# Reading the interface of a helical minibinder against an MPN domain protein

The target is an MPN domain-containing protein from Alphaproteobacteria, and the starting design is a 69-residue minibinder that lays two helices across it. All structures and binding outcomes here are computed predictions, not measurements.

Target sequence: MLLLKPDDLKRIADHAEADYPREACGLLLGFWRADGDIEVTGVAASENKATPGRNDRFEIDPELRLRLMRETREAAPVGLDGASRGIIGHYHSHPNGTARPSATDLEMVWEPGLVWLITAVVDGQTVQSAAHLLSESGSRFNDIGLDCLPAGDDA

Starting binder sequence: MTKLEEIADLRQVARELFERVKALMARLRRRAKGEGQRASAEIAERAERFYEEFRRYLDEEEAKVRAAQ

Predicted starting complex, target first:
């Protein structure tokens, strides 16, 4: 499962609603727990660098991506095997869509092992968020479940 | 750390990311058949294009820093 604090999920929802009808996007910092759950420890909103007027795709700002990768370099990314610290995924919104990966999302995958958190925004309001991970074959996304950490919980 | 040193460090970070993705995709392609093998090859190709874009971005940033000296 992907585990987030309520405040982090709210920040993502607020960003998605503010950017509607464009896709909002950003990066997820965290780590893989020993039990295979993935804990989010930080959210970094990104400007969507996709061509203006495109509401069906997102592009993370490369400056933000590289800066965060540098800042978290101590943690070795391991991809699908777990135990990664640092950038563990990204989020984006689907304006007037669902919280499932689109065909465009699957065509855009270039970094397997990252979690894809997708927030559906319908008529400017968040209706669902869901977390996905690319299958071992790379041919489809699997829903891995999403849950909130209790407010003030340290683990 | 100077701006040029930061850019050099980011080049190394980007190279390490690309090599890790390439190695992972090679492992996934060995295990996959049919659609999965094609999907893994397409992901590897997209990763290579993305790495080229990162390099161009860093080349442009380096040029800006050097021009400002």
């Amino acid at each position: 499962m992907l585990l987030l604090k309520p405040d982090d999920l709210k920040r993502i929802a607020d960003h998605a609603e503010a950017d509607y009808p464009r896709e909002a996007c950003g990066l997820l910092l965290g780590f893989w727990r020993a039990d295979g759950d993935i804990e989010v420890t930080g959210v970094a909103a990104s400007e969507n660098k996709a061509t203006p007027g495109r509401n069906d795709r997102f592009e993370i700002d490369p400056e933000l991506r590289l800066r965060l990768m540098r800042e978290t370099r101590e943690a070795a990314p391991v991809g699908l095997d777990g135990a990664s610290r640092g950038i563990i995924g990204h989020y984006h919104s689907h304006p007037n869509g669902t919280a499932r990966p689109s065909a465009t999302d699957l065509e855009m995958v270039w970094e397997p092992g990252l979690v894809w958190l997708i927030t559906a925004v319908v008529d400017g309001q968040t209706v669902q968020s869901a977390a996905h991970l690319l299958s071992e074959s790379g041919s489809r996304f699997n829903d891995i479940g999403l849950d909130c950490l209790p407010a003030g919980d340290d683990a | 750390m100077t701006k040029l040193e930061e850019i050099a460090d980011l080049r190394q970070v980007a190279r390490e990311l690309f090599e890790r993705v390439k190695a992972l995709m090679a492992r996934l392609r060995r295990r996959a058949k049919g659609e999965g093998q094609r999907a893994s090859a397409e992901i590897a190709e997209r990763a290579e294009r993305f790495y080229e874009e990162f390099r161009r971005y860093l080349d442009e940033e380096e040029a800006k820093v050097r021009a400002a000296q």

Near one end, binder Leu10, Val13, Phe54, Tyr57 and Leu58 cover the target helix carrying Pro62, Leu66, Met69 and Arg70, while binder Asp9 and Glu16 pair with target Arg73. In the middle, binder Leu17, Ile43, Ala47 and Phe50 surround target Trp110, and binder Arg46 hydrogen-bonds to the target backbone nearby. The far end rests on the target's loops at Pro112 and from Glu136 to Ser139. Each mutant is built on the running best, initially this design, and compared with it.

## 1. p.Leu28Tyr

Binder Leu28, late in the first helix, lies against target Glu136. With p.Leu28Tyr in place, predicted binding is about the same as for the running best. Tyrosine keeps that contact, and its ring and hydroxyl seem to add little, so leucine stays.

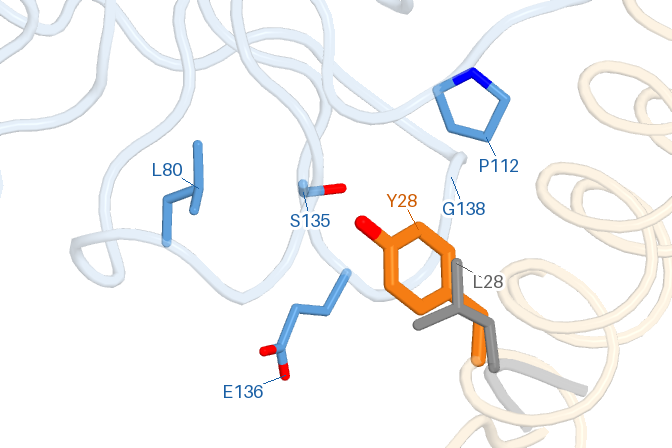
The p.Leu28Tyr site, with the old side chain in gray, the new one in orange and target residues, including Pro112 and Glu136, in blue. Dashes in these pictures mark polar contacts in a single prediction; the text goes by what most predictions agree on, which may be fewer bonds.

## 2. p.Leu24Val/p.Tyr57Arg

Binder Leu24 touches target Pro112, and binder Tyr57, on the second helix, leans on target Glu63 and Leu66. This mutant's modelled binding is on par with that of the running best. Valine still reaches the proline, while arginine pairs with target Glu59 and touches Pro62. The salt bridge may simply offset the lost aromatic packing. Neither replacement is kept.

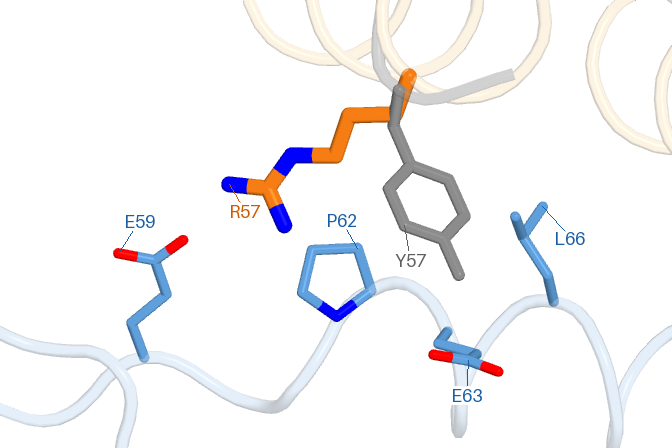
The p.Tyr57Arg replacement beside target Glu59, Pro62, Glu63 and Leu66.

## 3. p.Phe50Gln

Binder Phe50, midway along the second helix, sits against target Trp110. Under p.Phe50Gln, predicted binding is far better, and this mutant becomes the running best.

Glutamine still touches the tryptophan, and binder Val21 and Arg46 now do too, although binder Leu28 leaves target Glu136. Pairing two aromatic rings sounds attractive, but the rigid phenyl group probably crowds this spot. A slimmer, flexible side chain may let both helices settle around the indole.

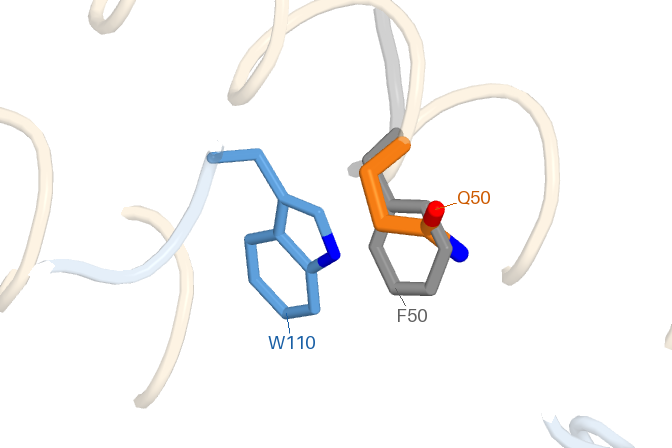
The p.Phe50Gln replacement next to target Trp110.

## 4. p.Glu16Tyr

Binder Glu16, on the first helix, forms a salt bridge with target Arg73. With p.Glu16Tyr, computed binding suffers badly, and glutamate stays. The mutant cannot be placed reliably on the target, so there are no new contacts to read. Losing the negative charge opposite the arginine is the simplest explanation, though the ring's bulk could contribute.

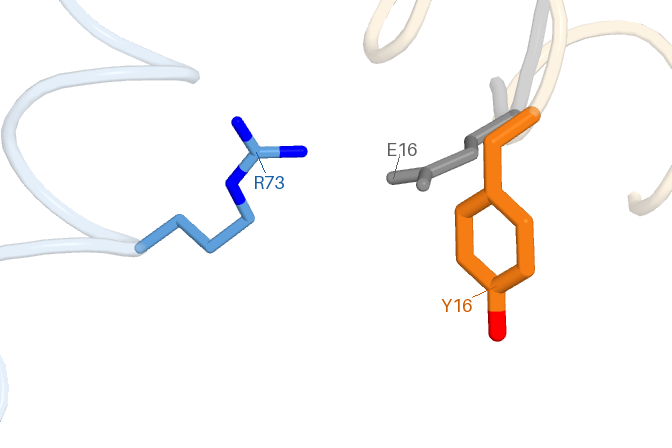
The p.Glu16Tyr replacement near target Arg73, overlaid on the earlier design's pose.

## 5. p.Glu16Asn/p.Leu17Thr/p.Ser40Thr

Binder Glu16 pairs with target Arg73, binder Leu17 covers target Met69 and Trp110, and binder Ser40 grazes target Ser137. The predicted outcome is a large loss of binding, and nothing is carried forward. No dependable binding geometry emerges. Removing the Glu16 charge again is a plausible cause, but its effect cannot be separated from that of the two threonines.

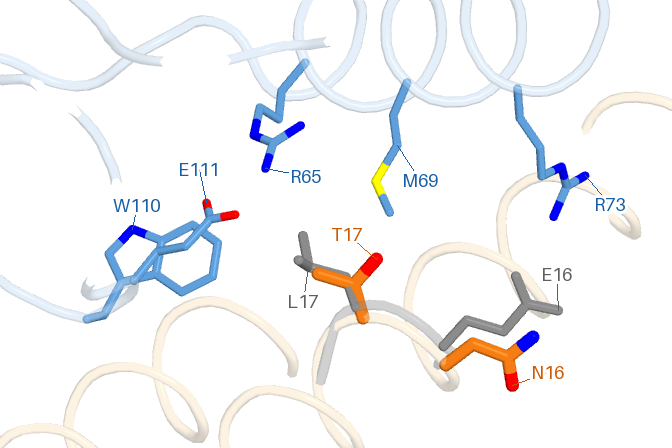
The p.Glu16Asn/p.Leu17Thr replacements on the earlier design's pose, with target Met69, Arg73 and Trp110.

## 6. p.Asp9Ser/p.Ser40Phe

Binder Asp9 touches target Arg70 and pairs with Arg73, but also lies near the target's acidic Glu74. Binder Ser40, early in the second helix, only brushes target Ser137. With both replacements in place, modelled binding is stronger, giving a new running best.

Serine hydrogen-bonds to target Arg70, and phenylalanine spreads over target Glu136, Ser137 and Gly138. Small loop residues leave backbone accessible to a flat ring, which may explain the gain. Relief of charge repulsion at position 9 could also play a part.

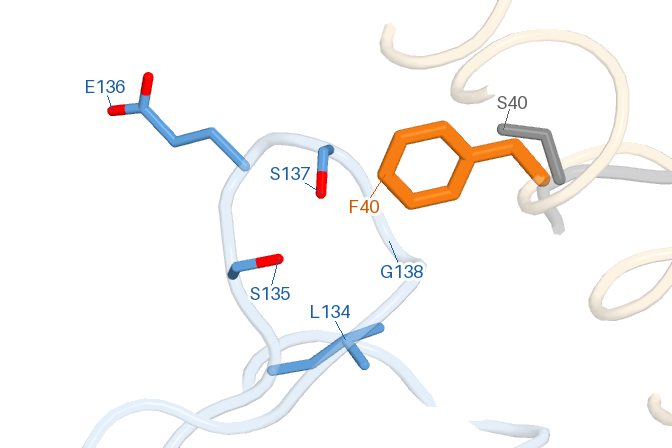
The p.Ser40Phe replacement alongside target Leu134 through Gly138.

## 7. p.Val21Lys/p.Leu28Phe/p.Ile43Gln

In the running best, binder Val21 meets target Glu111, binder Leu28 meets target Pro112, and binder Ile43 rests on target Val109 and Trp110. Under these replacements, predicted binding is far worse, and all are dropped. The complex is too uncertain to interpret in detail. Putting lysine and glutamine into close hydrophobic packing probably carries a desolvation cost, although no single replacement can be blamed.

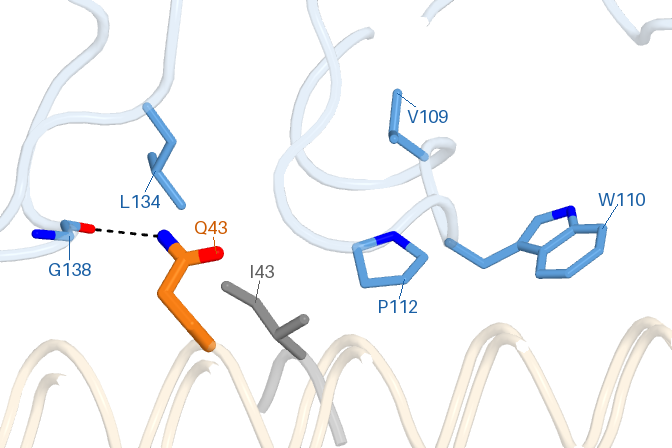
The p.Ile43Gln replacement with target Val109, Trp110 and Pro112.

## 8. p.Glu16Lys/p.Arg20Leu/p.Phe40Arg

Binder Glu16 bridges to target Arg73, binder Arg20 skims target Met69, and binder Phe40 covers target Glu136 to Gly138. Here computed binding suffers heavily, leaving the running best unchanged. The binder finds no trustworthy placement. Lysine would put a positive charge opposite the target arginine, which fits the earlier losses at position 16, but the other replacements may add to the damage.

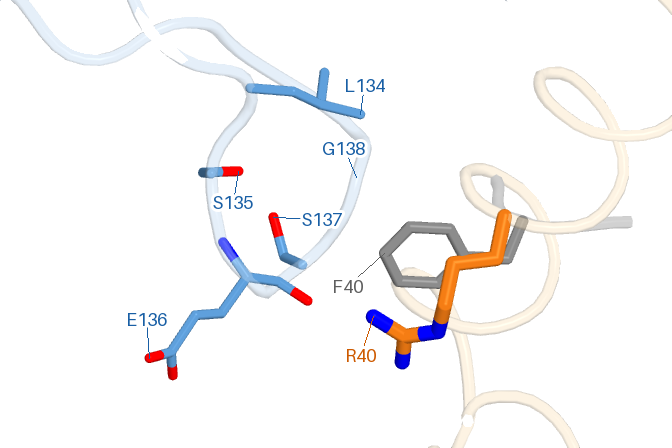
The p.Phe40Arg replacement by target Leu134 through Gly138, superimposed on the earlier design's pose.

## 9. p.Ser9Asp/p.Met25Ile/p.Phe54Trp

Binder Ser9 hydrogen-bonds to target Arg70, binder Met25 touches target Pro112, and binder Phe54 contacts target Pro62, Arg65, Leu66 and Trp110. The outcome is a predicted gain in binding, and all three replacements enter the running best.

The restored aspartate pairs with target Arg70 and Arg73, though it is again near Glu74, and isoleucine stays on the proline. Tryptophan trades target Pro62 for Met69 and keeps the other contacts. Its larger ring may better fill the space between the target's helix and Trp110, but the salt bridges could matter just as much.

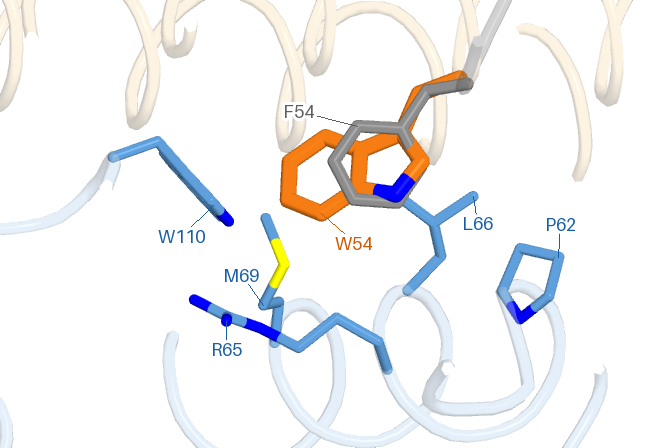
The p.Phe54Trp replacement among target Pro62, Arg65, Leu66, Met69 and Trp110.

## 10. p.Phe40Tyr

Binder Phe40 lies across target Glu136, Ser137 and Gly138. With p.Phe40Tyr in place, expected binding is about the same, so phenylalanine stays. Tyrosine preserves the packing and hydrogen-bonds to the backbone of target Ser135 and Glu136. Such bonds replace ones made with water, which may be why they bring no clear benefit.

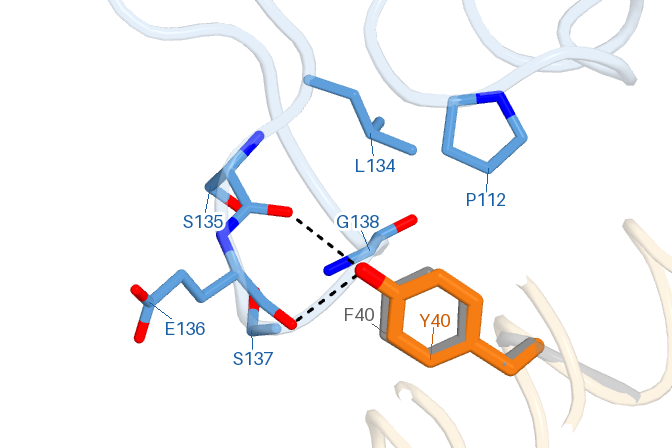
The p.Phe40Tyr replacement near target Pro112 and Leu134 through Gly138.

## 11. p.Met1Tyr/p.Arg46Phe

Binder Met1 hardly reaches target Arg70. Binder Arg46 hydrogen-bonds to the backbone of target Leu106, Glu107 and Val109 and lies against Trp110. This mutant's predicted binding is weaker than that of the running best, and it is set aside.

Tyrosine makes no lasting contact, while phenylalanine touches target Met108 and Trp110. A phenyl ring cannot donate hydrogen bonds to backbone carbonyls, so position 46 is the likelier source of the loss.

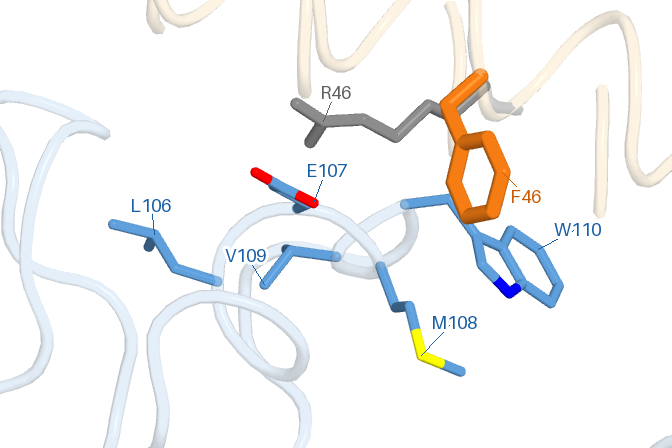
The p.Arg46Phe replacement facing target Leu106 through Trp110.

## 12. p.Leu17Asp/p.Phe40Leu

Binder Leu17 now rests on target Met69, and binder Phe40 on target Glu136 to Gly138. Under this pair, modelled binding is essentially unaffected, and neither replacement is kept.

Aspartate retains the methionine contact and pairs with target Arg65, but sits near target Glu111. Binder Arg20 does the converse, pairing with that glutamate while approaching that arginine, so attraction and repulsion may roughly cancel. Leucine at position 40 still covers target Ser137 and Gly138, suggesting that a ring is not essential there.

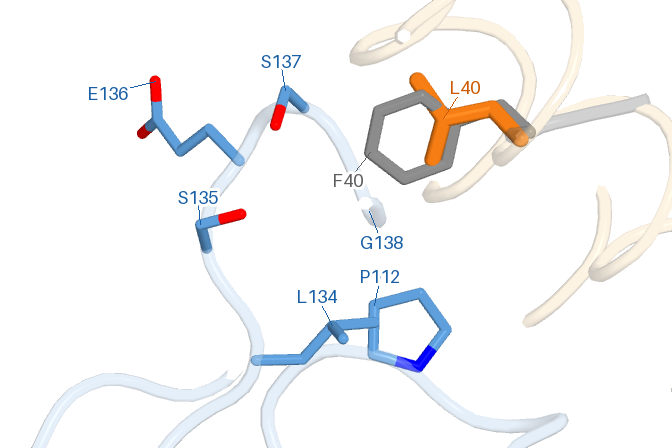
The p.Phe40Leu replacement with target Glu136, Ser137 and Gly138.

## 13. p.Leu17Tyr/p.Gly36Arg/p.Gln50Leu

Binder Leu17 contacts target Met69, binder Gly36 is just within reach of target Ser137, and binder Gln50 adjoins target Trp110. Predicted binding scarcely moves with these replacements, and the running best stands.

Tyrosine keeps the methionine, adds target Trp110 and hydrogen-bonds to target Glu111. Arginine lies on the serine, and leucine maintains the tryptophan contact. The added contacts do not explain the flat result. Unless the replacements mask one another, position 50 need not be polar.

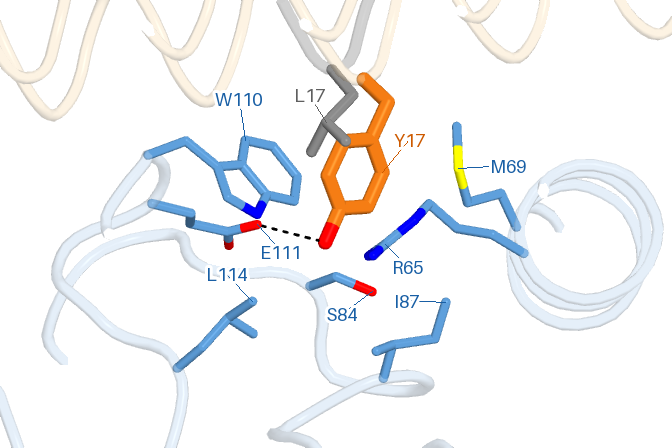
The p.Leu17Tyr replacement amid target Arg65, Met69, Trp110 and Glu111.

## 14. p.Phe40Ser/p.Glu45Arg/p.Gln50Phe

Binder Phe40 covers the target loop around Ser137, binder Glu45 has no consistent target partner, and binder Gln50 touches target Trp110. The computed outcome is a large loss of binding, and the mutant is discarded.

Neither serine nor arginine holds a target contact, binder Ala39 loses target Gly138, and phenylalanine again meets the tryptophan. Undoing the favorable replacement of mutant 3 probably accounts for much of the loss, and uncovering the loop may compound it.

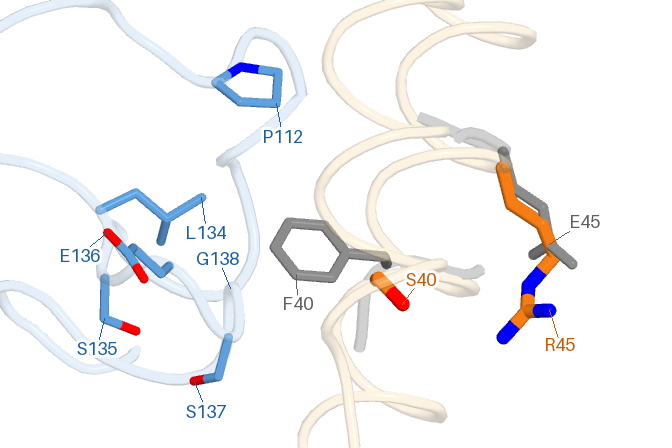
The p.Phe40Ser/p.Glu45Arg replacements, shown with target Pro112 and Leu134 through Gly138.

## 15. p.Val13Phe

Binder Val13, on the first helix, nestles against target Met69, Arg70 and Arg73. With p.Val13Phe in place, predicted binding is weaker, so valine stays. The ring touches the arginines but loses the methionine. Elsewhere, binder Phe18 reaches target Trp110 and binder Gln50 hydrogen-bonds to it, without making up the difference. The site seems to suit a compact side chain.

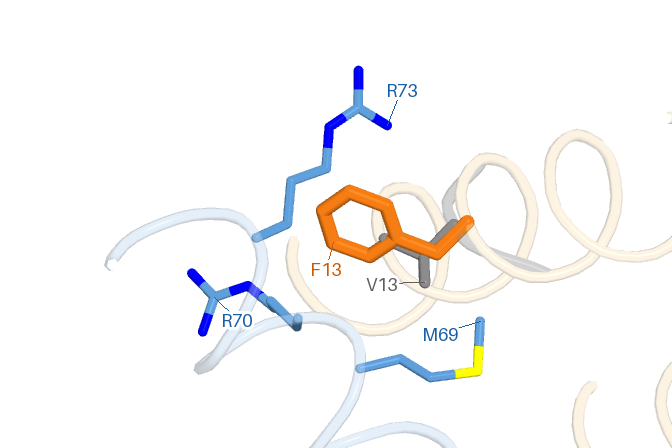
The p.Val13Phe replacement opposite target Met69, Arg70 and Arg73.

## 16. p.Ile25Phe/p.Arg46Trp

Binder Ile25 sits on target Pro112, and binder Arg46 engages the backbone of target Leu106, Glu107 and Val109. This mutant's modelled binding is far weaker than that of the running best, and it is not kept. Its position on the target is uncertain. Tryptophan could not reproduce arginine's spread of hydrogen bonds, echoing mutant 11, and either new ring might crowd the interface.

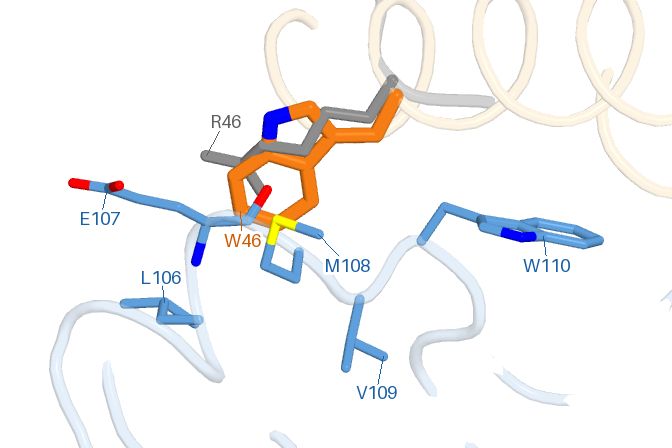
The p.Arg46Trp replacement beside target Leu106 through Trp110.

## 17. p.Ala32Val

Binder Ala32, in the loop between the helices, makes glancing contact with target Glu136. Under p.Ala32Val, predicted binding is essentially unaffected, and alanine stays. Valine only brushes target Glu136 and Ser137, probably too peripheral a contact to matter.

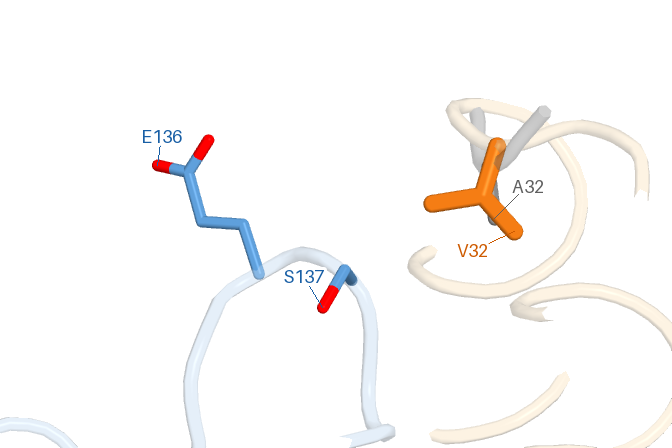
The p.Ala32Val replacement near target Glu136 and Ser137.

## What this target wants from a binder

The best design overall is mutant 9, which differs from the start by p.Met25Ile/p.Ser40Phe/p.Phe50Gln/p.Phe54Trp, with position 9 back at aspartate. Its interface is confidently modelled, and its predicted binding is far better than that of the start.

Final binder sequence: MTKLEEIADLRQVARELFERVKALIARLRRRAKGEGQRAFAEIAERAERQYEEWRRYLDEEEAKVRAAQ

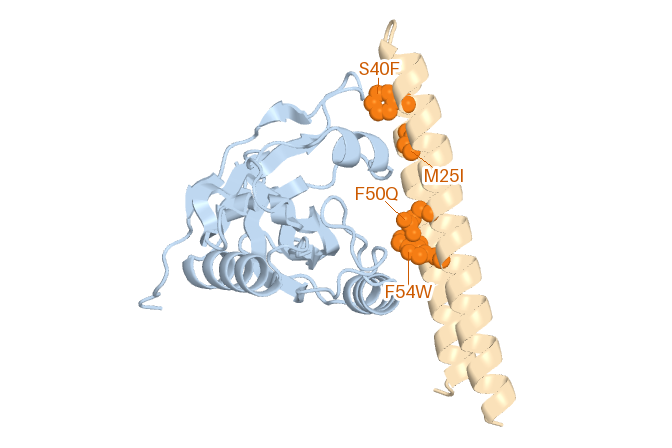
The whole final complex, with the target in pale blue, the binder in pale orange and side chains that differ from the start as orange spheres.

The predictions favor a close but uncrowded fit around target Trp110. The clearest evidence is at binder position 50, where glutamine far outperforms phenylalanine and leucine appears tolerable. Hydrophobic binder Val21, Ile43, Ala47 and Trp54 line this site, while aliphatic side chains at 24, 25 and 28 cover target Pro112. Binder Trp54 and Ile25 are supported only as part of a combination.

Along the target helix, the predictions favor a compact binder Val13 and acidic side chains facing target Arg70 and Arg73, with firmer evidence for binder Glu16 than for Asp9. At the target's loops, they favor binder Arg46 for backbone hydrogen bonding and a sizeable uncharged residue at position 40, such as phenylalanine, tyrosine or probably leucine.

They argue against phenylalanine at binder positions 13 and 50 and against giving up the Glu16 charge. On the evidence of combined replacements only, they also disfavor aromatic rings at 46 and polar side chains at 21 and 43.